Side-chain replacements in a minibinder against an acyl-CoA thioester hydrolase

The starting design is a helical minibinder of 82 residues, modelled against an acyl-CoA thioester hydrolase from Flavobacteriales. It rests mainly on its first and third helices, which lie across a surface made largely of loops. All structures and effects on binding described here are computed predictions, not measurements.

Target sequence: MIHTTHSLRVRYGETDPMKYVYYGNYAEYFEVGRVELFRSIGISYDEIENQGIWLPVSDYKIKYIRPALYDQKLEIHTYVKKIPGVRIEFEYEIFNEEKVKITEASTTLFFLDAKTSKIIKCPDFLMKLIEENWQH

Starting design: GEEEREEREMEEANRMWDRLVALARNGRTEELRREVERIFRSEDPADRFAKSYLEIHAGRRMGLKGEVSVSEVAEFVLRYAR

Structure prediction before any mutation:
Amino acid sequence: MIHTTHSLRVRYGETDPMKYVYYGNYAEYFEVGRVELFRSIGISYDEIENQGIWLPVSDYKIKYIRPALYDQKLEIHTYVKKIPGVRIEFEYEIFNEEKVKITEASTTLFFLDAKTSKIIKCPDFLMKLIEENWQH
Amino acid sequence: GEEEREEREMEEANRMWDRLVALARNGRTEELRREVERIFRSEDPADRFAKSYLEIHAGRRMGLKGEVSVSEVAEFVLRYAR
Repeated sequence: MIHTTHSLRVRYGETDPMKYVYYGNYAEYFEVGRVELFRSIGISYDEIENQGIWLPVSDYKIKYIRPALYDQKLEIHTYVKKIPGVRIEFEYEIFNEEKVKITEASTTLFFLDAKTSKIIKCPDFLMKLIEENWQH
Repeated sequence: GEEEREEREMEEANRMWDRLVALARNGRTEELRREVERIFRSEDPADRFAKSYLEIHAGRRMGLKGEVSVSEVAEFVLRYAR
């Protein structure tokens, strides 16, 4: 698998009137996680897009175990546990400062050739990076 | 297995795209709209995958926010086919 971690502190503007992180902001936390995971294997999202590959999200699932609040420091774990094919699946866990898991999530993305508008399998250049960095 | 199923879904979605483009290029605008409507209302797994693809692709290319309508997808395909 491939596994990365990043941290953030919840900002005031990310919370609703109940001081909970607004549910839409979790998707942004996970987007950062995907970007950092790709960087950890040697490629940026910009580089993928410069190759003419889009990576849209087709499915998003989230389980809110405990709320995240303004000014809490969060540790976000991002995983790729399956070798990609037509789709790439990401799993996420969020931990608070007490090391309590407060969120579980997953996203499924697919590969789109932006020039032909065709759905494709994971490109060879990206598959090579994934395989070279795959940890058992 | 699952990989073979995903590949078949991909191939079906790509054939649907080719059909939409062909309708647009032949000036069959009403047939194009009806086919997009059929895809949007279908519960078939390949059609649902095609719907997701169409919404994302059209929305991104046309700069749309939120959900993408049948009319907006049809307009995108017409523009693409030119």

The binder's first helix runs past target Val86 and Arg87 and along the loop from Ser117 to Lys121, pairing acidic side chains with basic ones. Its third helix covers a more hydrophobic patch that includes target Trp54, Pro56, Phe110 and Leu112. Each candidate is made from the running best, initially the starting design, and compared with it. Replacements always refer to the binder.

What does p.Asn14Tyr do in the first helix?

The modelled interaction gets far weaker. Binder Asn14 lies against target Lys118 and Ile119 and hydrogen bonds to the Ile119 backbone. A bulky tyrosine probably cannot reproduce that close fit, although the candidate cannot be placed reliably enough to read its contacts.

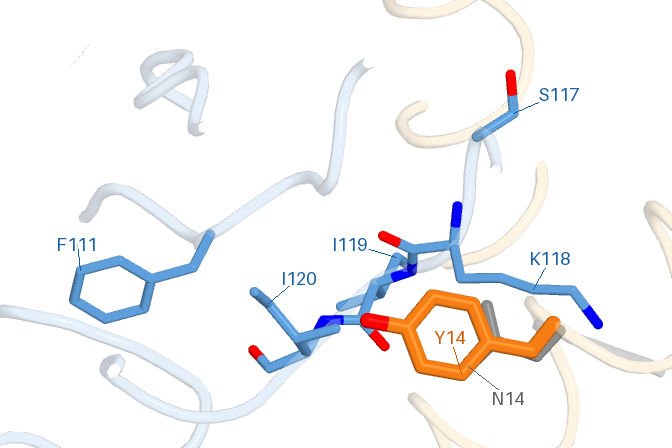
The p.Asn14Tyr candidate laid onto the earlier design's pose, with the old side chain gray, the new one orange and target residues, including Lys118 and Ile119, blue. Throughout, dashed lines are the polar contacts of just the one model drawn; a bond that most other predictions lack is treated as absent in the text.

How does p.Glu6Gln fare, earlier in the same helix?

It is about as likely to bind, by the model, and is not kept. Glutamine still touches target Val86 and Arg87, but gives up the salt bridge to Arg87 while removing a negative charge near target Glu89. The lost attraction and the relieved repulsion may cancel.

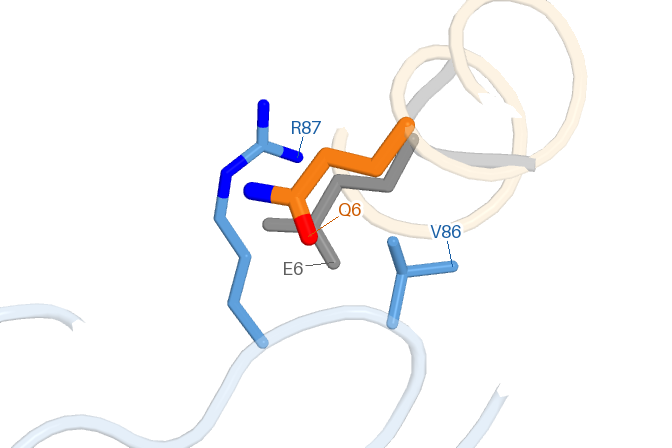
Replacement p.Glu6Gln beside target Val86 and Arg87.

What follows from p.Trp17His, also in the first helix?

The modelled interaction is essentially unchanged, and tryptophan stays. Binder Trp17 rests on target Ser117 and Lys118, whereas the smaller histidine reaches only Ser117. Binder Tyr80 also loses touch with that serine, so these contacts seem to contribute little.

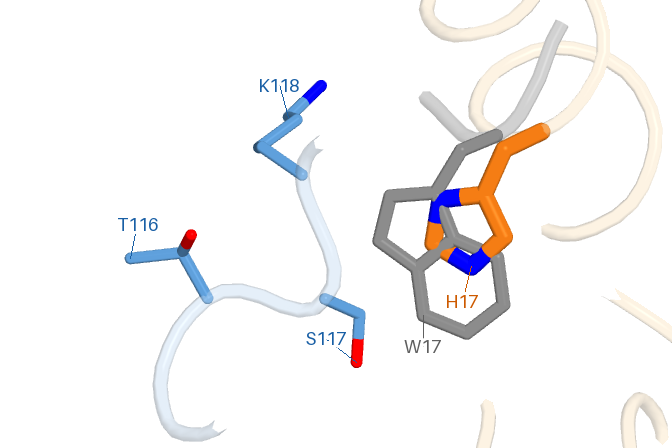
Replacement p.Trp17His with target Thr116, Ser117 and Lys118.

What about p.Met10Val?

This candidate is less likely to bind, by the model. Binder Met10 reaches from the first helix to target Val86, Ile119, Ile120 and Lys121. Valine yields no dependable arrangement of the complex, perhaps because it is too short to span the two target loops.

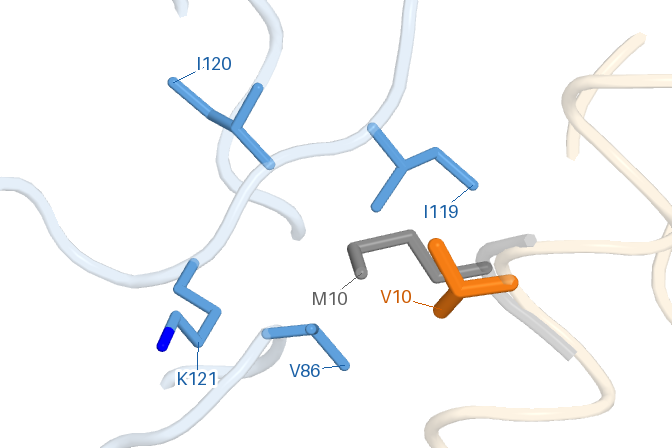
Replacement p.Met10Val among target Val86, Ile119, Ile120 and Lys121.

In the third helix, what is the effect of p.Tyr53His?

The modelled interaction gets far stronger, and this candidate becomes the running best. Histidine keeps tyrosine's hydrogen bond to the target Ser117 backbone and its contacts with Leu112 and Ile119, but no longer packs against Phe110 or Ser117. A smaller ring may make that bond with less crowding, though the contacts alone do not explain so large a gain.

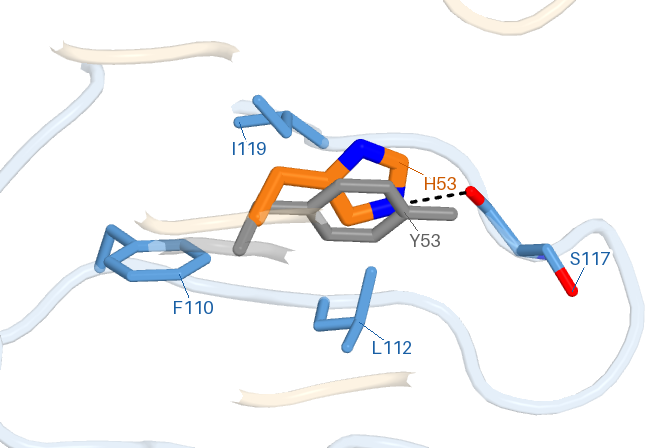
Replacement p.Tyr53His with target Phe110, Leu112, Ser117 and Ile119.

With binder His53 carried forward, how does p.Arg60Val compare?

Binding becomes less likely, by the model. Binder Arg60, in the third helix, leans on target Trp54 and forms a salt bridge with target Glu49. Valine keeps only the tryptophan contact, and binder His57 loses its packing against target Trp54 and Leu112. The missing charge pair is a plausible cause.

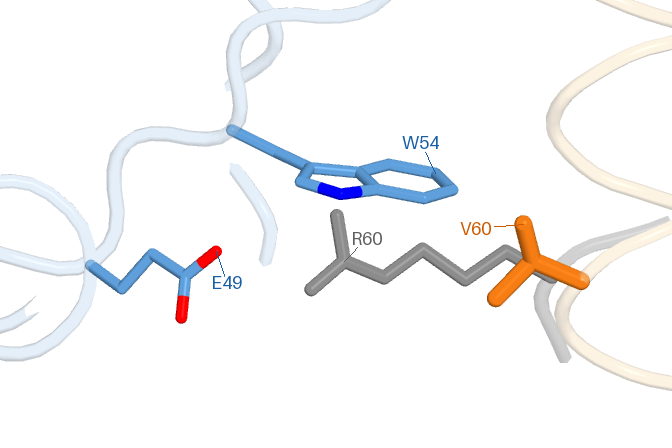
Replacement p.Arg60Val near target Glu49 and Trp54.

Back in the first helix, what does p.Asn14Arg bring?

It makes the modelled interaction far weaker, leaving the binder's placement uncertain. Where asparagine bonds to the backbone of target Ile119, arginine is probably too long, and its positive charge may be unwelcome beside target Lys118.

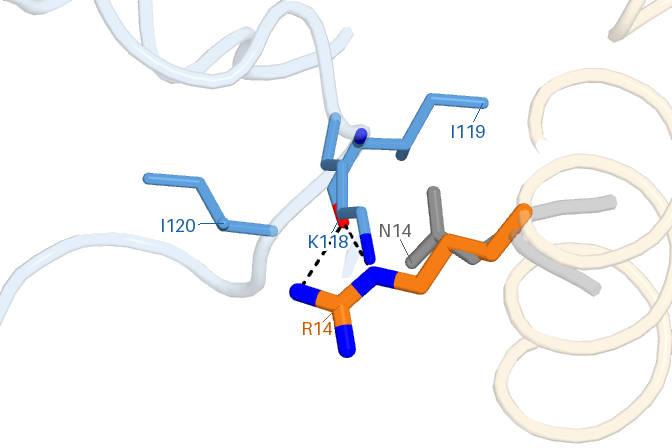
Replacement p.Asn14Arg beside target Lys118, Ile119 and Ile120.

What happens with p.Glu7Gly?

The candidate is far less likely to bind, by the model. Binder Glu7 lies along target Lys121 and forms a salt bridge with it, while glycine merely grazes target Val86. Besides removing that pairing, the flexible glycine may loosen the first helix.

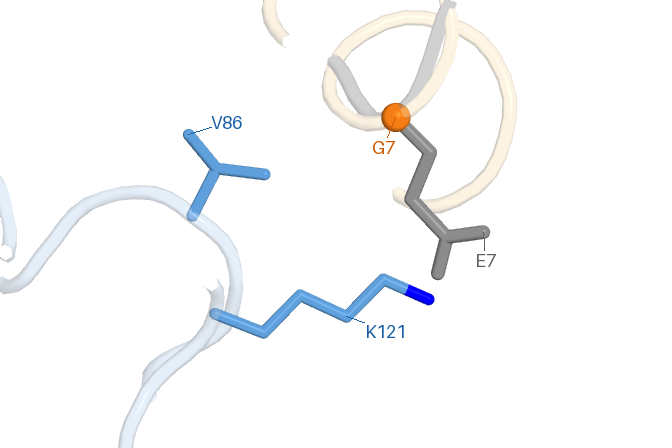
Replacement p.Glu7Gly with target Val86 and Lys121.

How does p.Asn14Leu turn out?

The modelled interaction gets much weaker, and no trustworthy placement emerges. Leucine is close to asparagine in size, but its side chain cannot hydrogen bond to the target Ile119 backbone. Taken with tyrosine and arginine, it suggests that this position needs both compactness and a polar group.

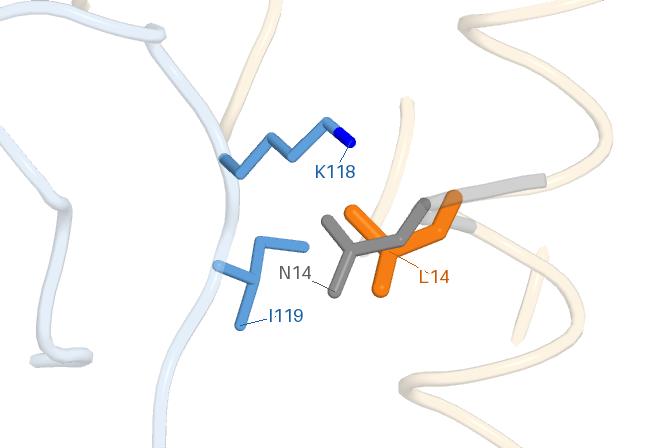
Replacement p.Asn14Leu next to target Lys118 and Ile119.

What does p.Phe49Leu change in the third helix?

By the model, it makes binding less likely. Binder Phe49 touches target Val86, Arg87, Phe110 and Ile119, and leucine retains only Phe110 and Ile119. Binder His53 picks up a contact with target Phe110, apparently too little to make up for the broad aromatic ring.

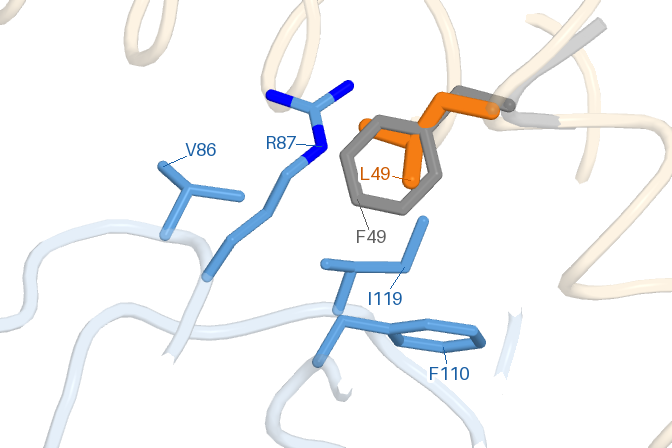
Replacement p.Phe49Leu among target Val86, Arg87, Phe110 and Ile119.

Where does p.Arg60Leu stand against the running best?

Its modelled interaction is weaker. Like valine, leucine keeps the contact with target Trp54 but cannot pair with target Glu49, and here binder His53 also loses touch with target Leu112. Both results point to the value of arginine's charge.

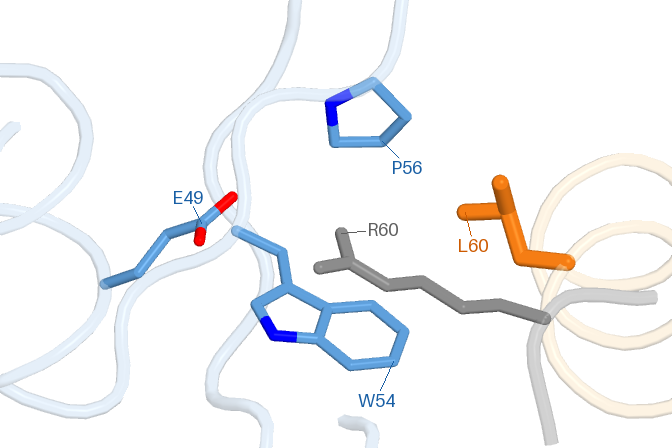
Replacement p.Arg60Leu with target Glu49, Trp54 and Pro56.

And p.Phe49Met?

This candidate is less likely to bind, by the model. Methionine keeps phenylalanine's contacts with target Val86, Phe110 and Ile119 but misses Arg87, which also loses its salt bridge to binder Glu9. Other contacts shift in both directions, but leucine and methionine alike fail to reach target Arg87, suggesting that the ring's coverage matters.

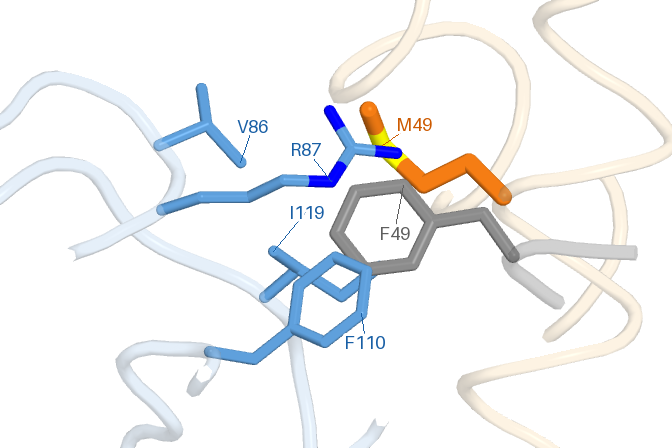
Replacement p.Phe49Met with target Val86, Arg87, Phe110 and Ile119.

What comes of p.Met10Glu?

The modelled interaction becomes far weaker, with no reliable picture of the complex. Although target Lys121 is nearby, methionine's site is lined by target Val86, Ile119 and Ile120. Burying a charge among these hydrophobic residues is probably costly.

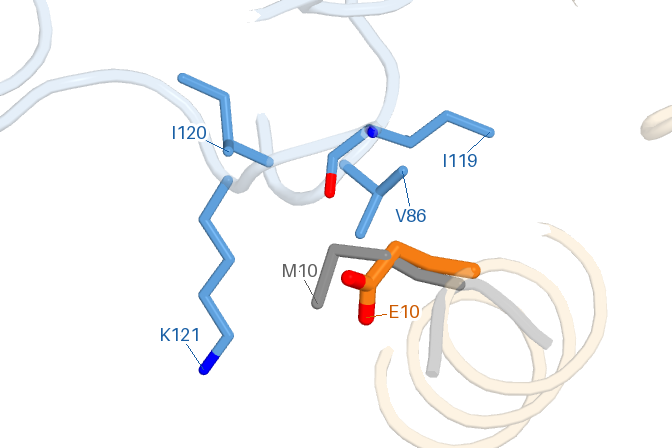
Replacement p.Met10Glu beside target Val86, Ile119, Ile120 and Lys121.

How does the third helix take p.His57Leu?

The candidate is more likely to bind, by the model, and becomes the running best. Leucine stays against target Leu112 and Ser117, giving up histidine's contact with Trp54 and its hydrogen bond to Ser117. Binder Arg61 now bonds to that serine, and binder Ser52 meets target Phe110. A nonpolar neighbor may suit target Leu112 better, and the surrounding adjustments may help too.

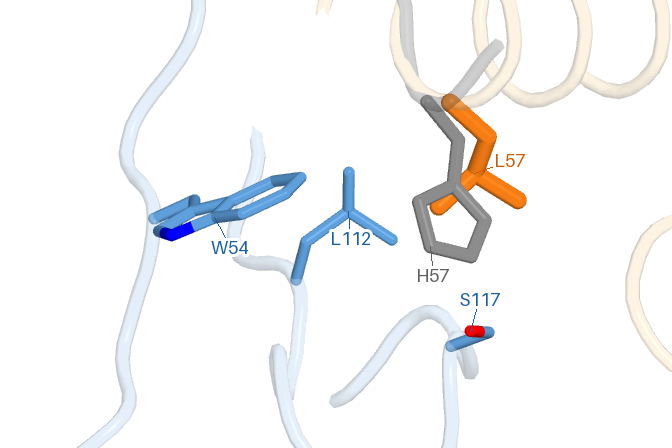
Replacement p.His57Leu with target Trp54, Leu112 and Ser117.

With binder His53 and Leu57 in place, what does p.Glu2Gly do?

The modelled interaction stays about level, so the replacement is not carried forward. In the running best, binder Glu2 at the start of the first helix pairs with target Lys82 but also sits near the negative Glu89. Glycine makes no lasting contact, plausibly shedding attraction and repulsion together.

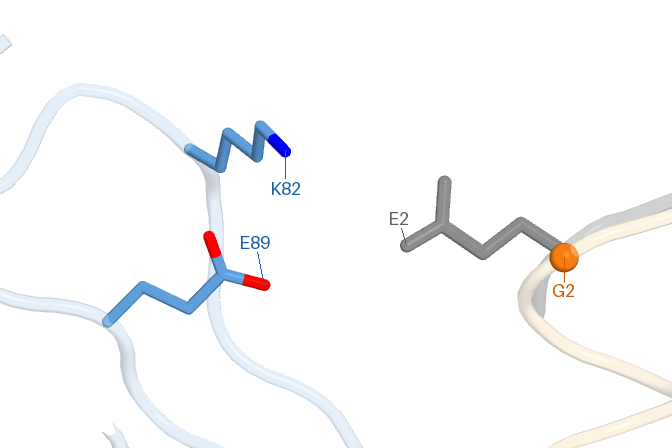
Replacement p.Glu2Gly near target Lys82 and Glu89.

What is the result of p.Arg61Tyr in the third helix?

Binding is about equally likely, by the model, and arginine stays. Binder Arg61 touches target Trp54 and hydrogen bonds to Ser117 and the Ala114 backbone, whereas tyrosine finds no consistent partner. Binder Ser52 also leaves target Phe110, and binder Arg60 loses its salt bridge. The contacts do not explain why these losses are tolerated.

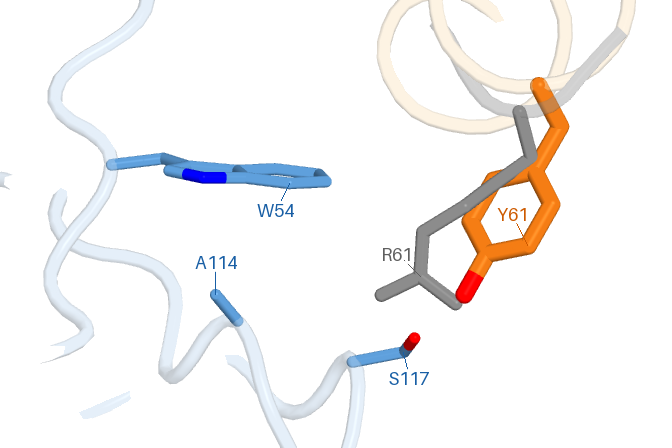
Replacement p.Arg61Tyr with target Trp54, Ala114 and Ser117.

How does p.Leu57Glu compare?

The modelled interaction gets weaker. Glutamate keeps leucine's contacts with target Leu112 and Ser117 and adds a hydrogen bond to the serine, while binder Trp17 and Tyr80 gain bonds to the target Thr116 backbone. However, binder Ser52 parts from target Phe110, and binder Arg60 no longer pairs with target Glu49. A charge beside the hydrophobic Leu112 may cost more than the new bonds return.

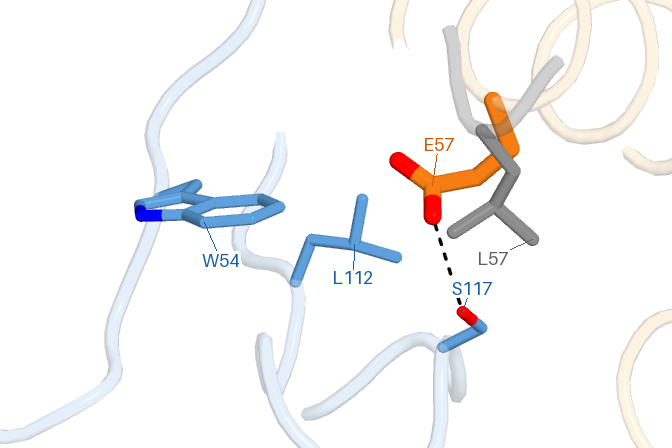
Replacement p.Leu57Glu beside target Trp54, Leu112 and Ser117.

Which design comes out best overall?

It is p.Tyr53His/p.His57Leu, which by the model is far more likely to bind than the starting design, and whose interface is predicted with confidence.

Final design: GEEEREEREMEEANRMWDRLVALARNGRTEELRREVERIFRSEDPADRFAKSHLEILAGRRMGLKGEVSVSEVAEFVLRYAR

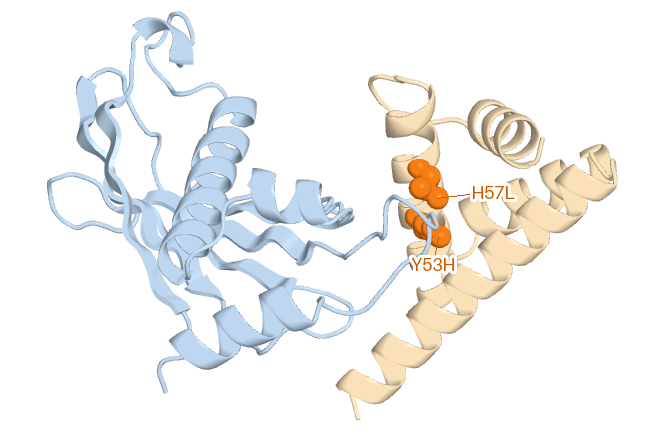
The whole final complex, with the target pale blue, the binder pale orange and the side chains of p.Tyr53His/p.His57Leu as orange spheres.

What does this target want from a binder?

On the binder's first helix, the predictions favor an acidic Glu7 for target Lys121, a long nonpolar Met10 between target Val86 and Ile119, and a compact, polar Asn14 bonded to the Ile119 backbone. On the third helix, they favor a broad aromatic Phe49, histidine over tyrosine at position 53 for the bond to the target Ser117 backbone, and a nonpolar Leu57 against target Leu112. They also prefer a positive Arg60 near target Glu49, although one candidate loses that salt bridge without an evident cost.

Binder positions 2, 6, 17 and 61 each tolerate the one replacement tried. The predictions argue against glycine at binder position 7, a short or acidic side chain at 10, a bulky or nonpolar one at 14, removal of the ring at 49, an acid at 57 and a purely hydrophobic residue at 60. Matching each side chain's size and polarity to its site appears to matter more than adding contacts.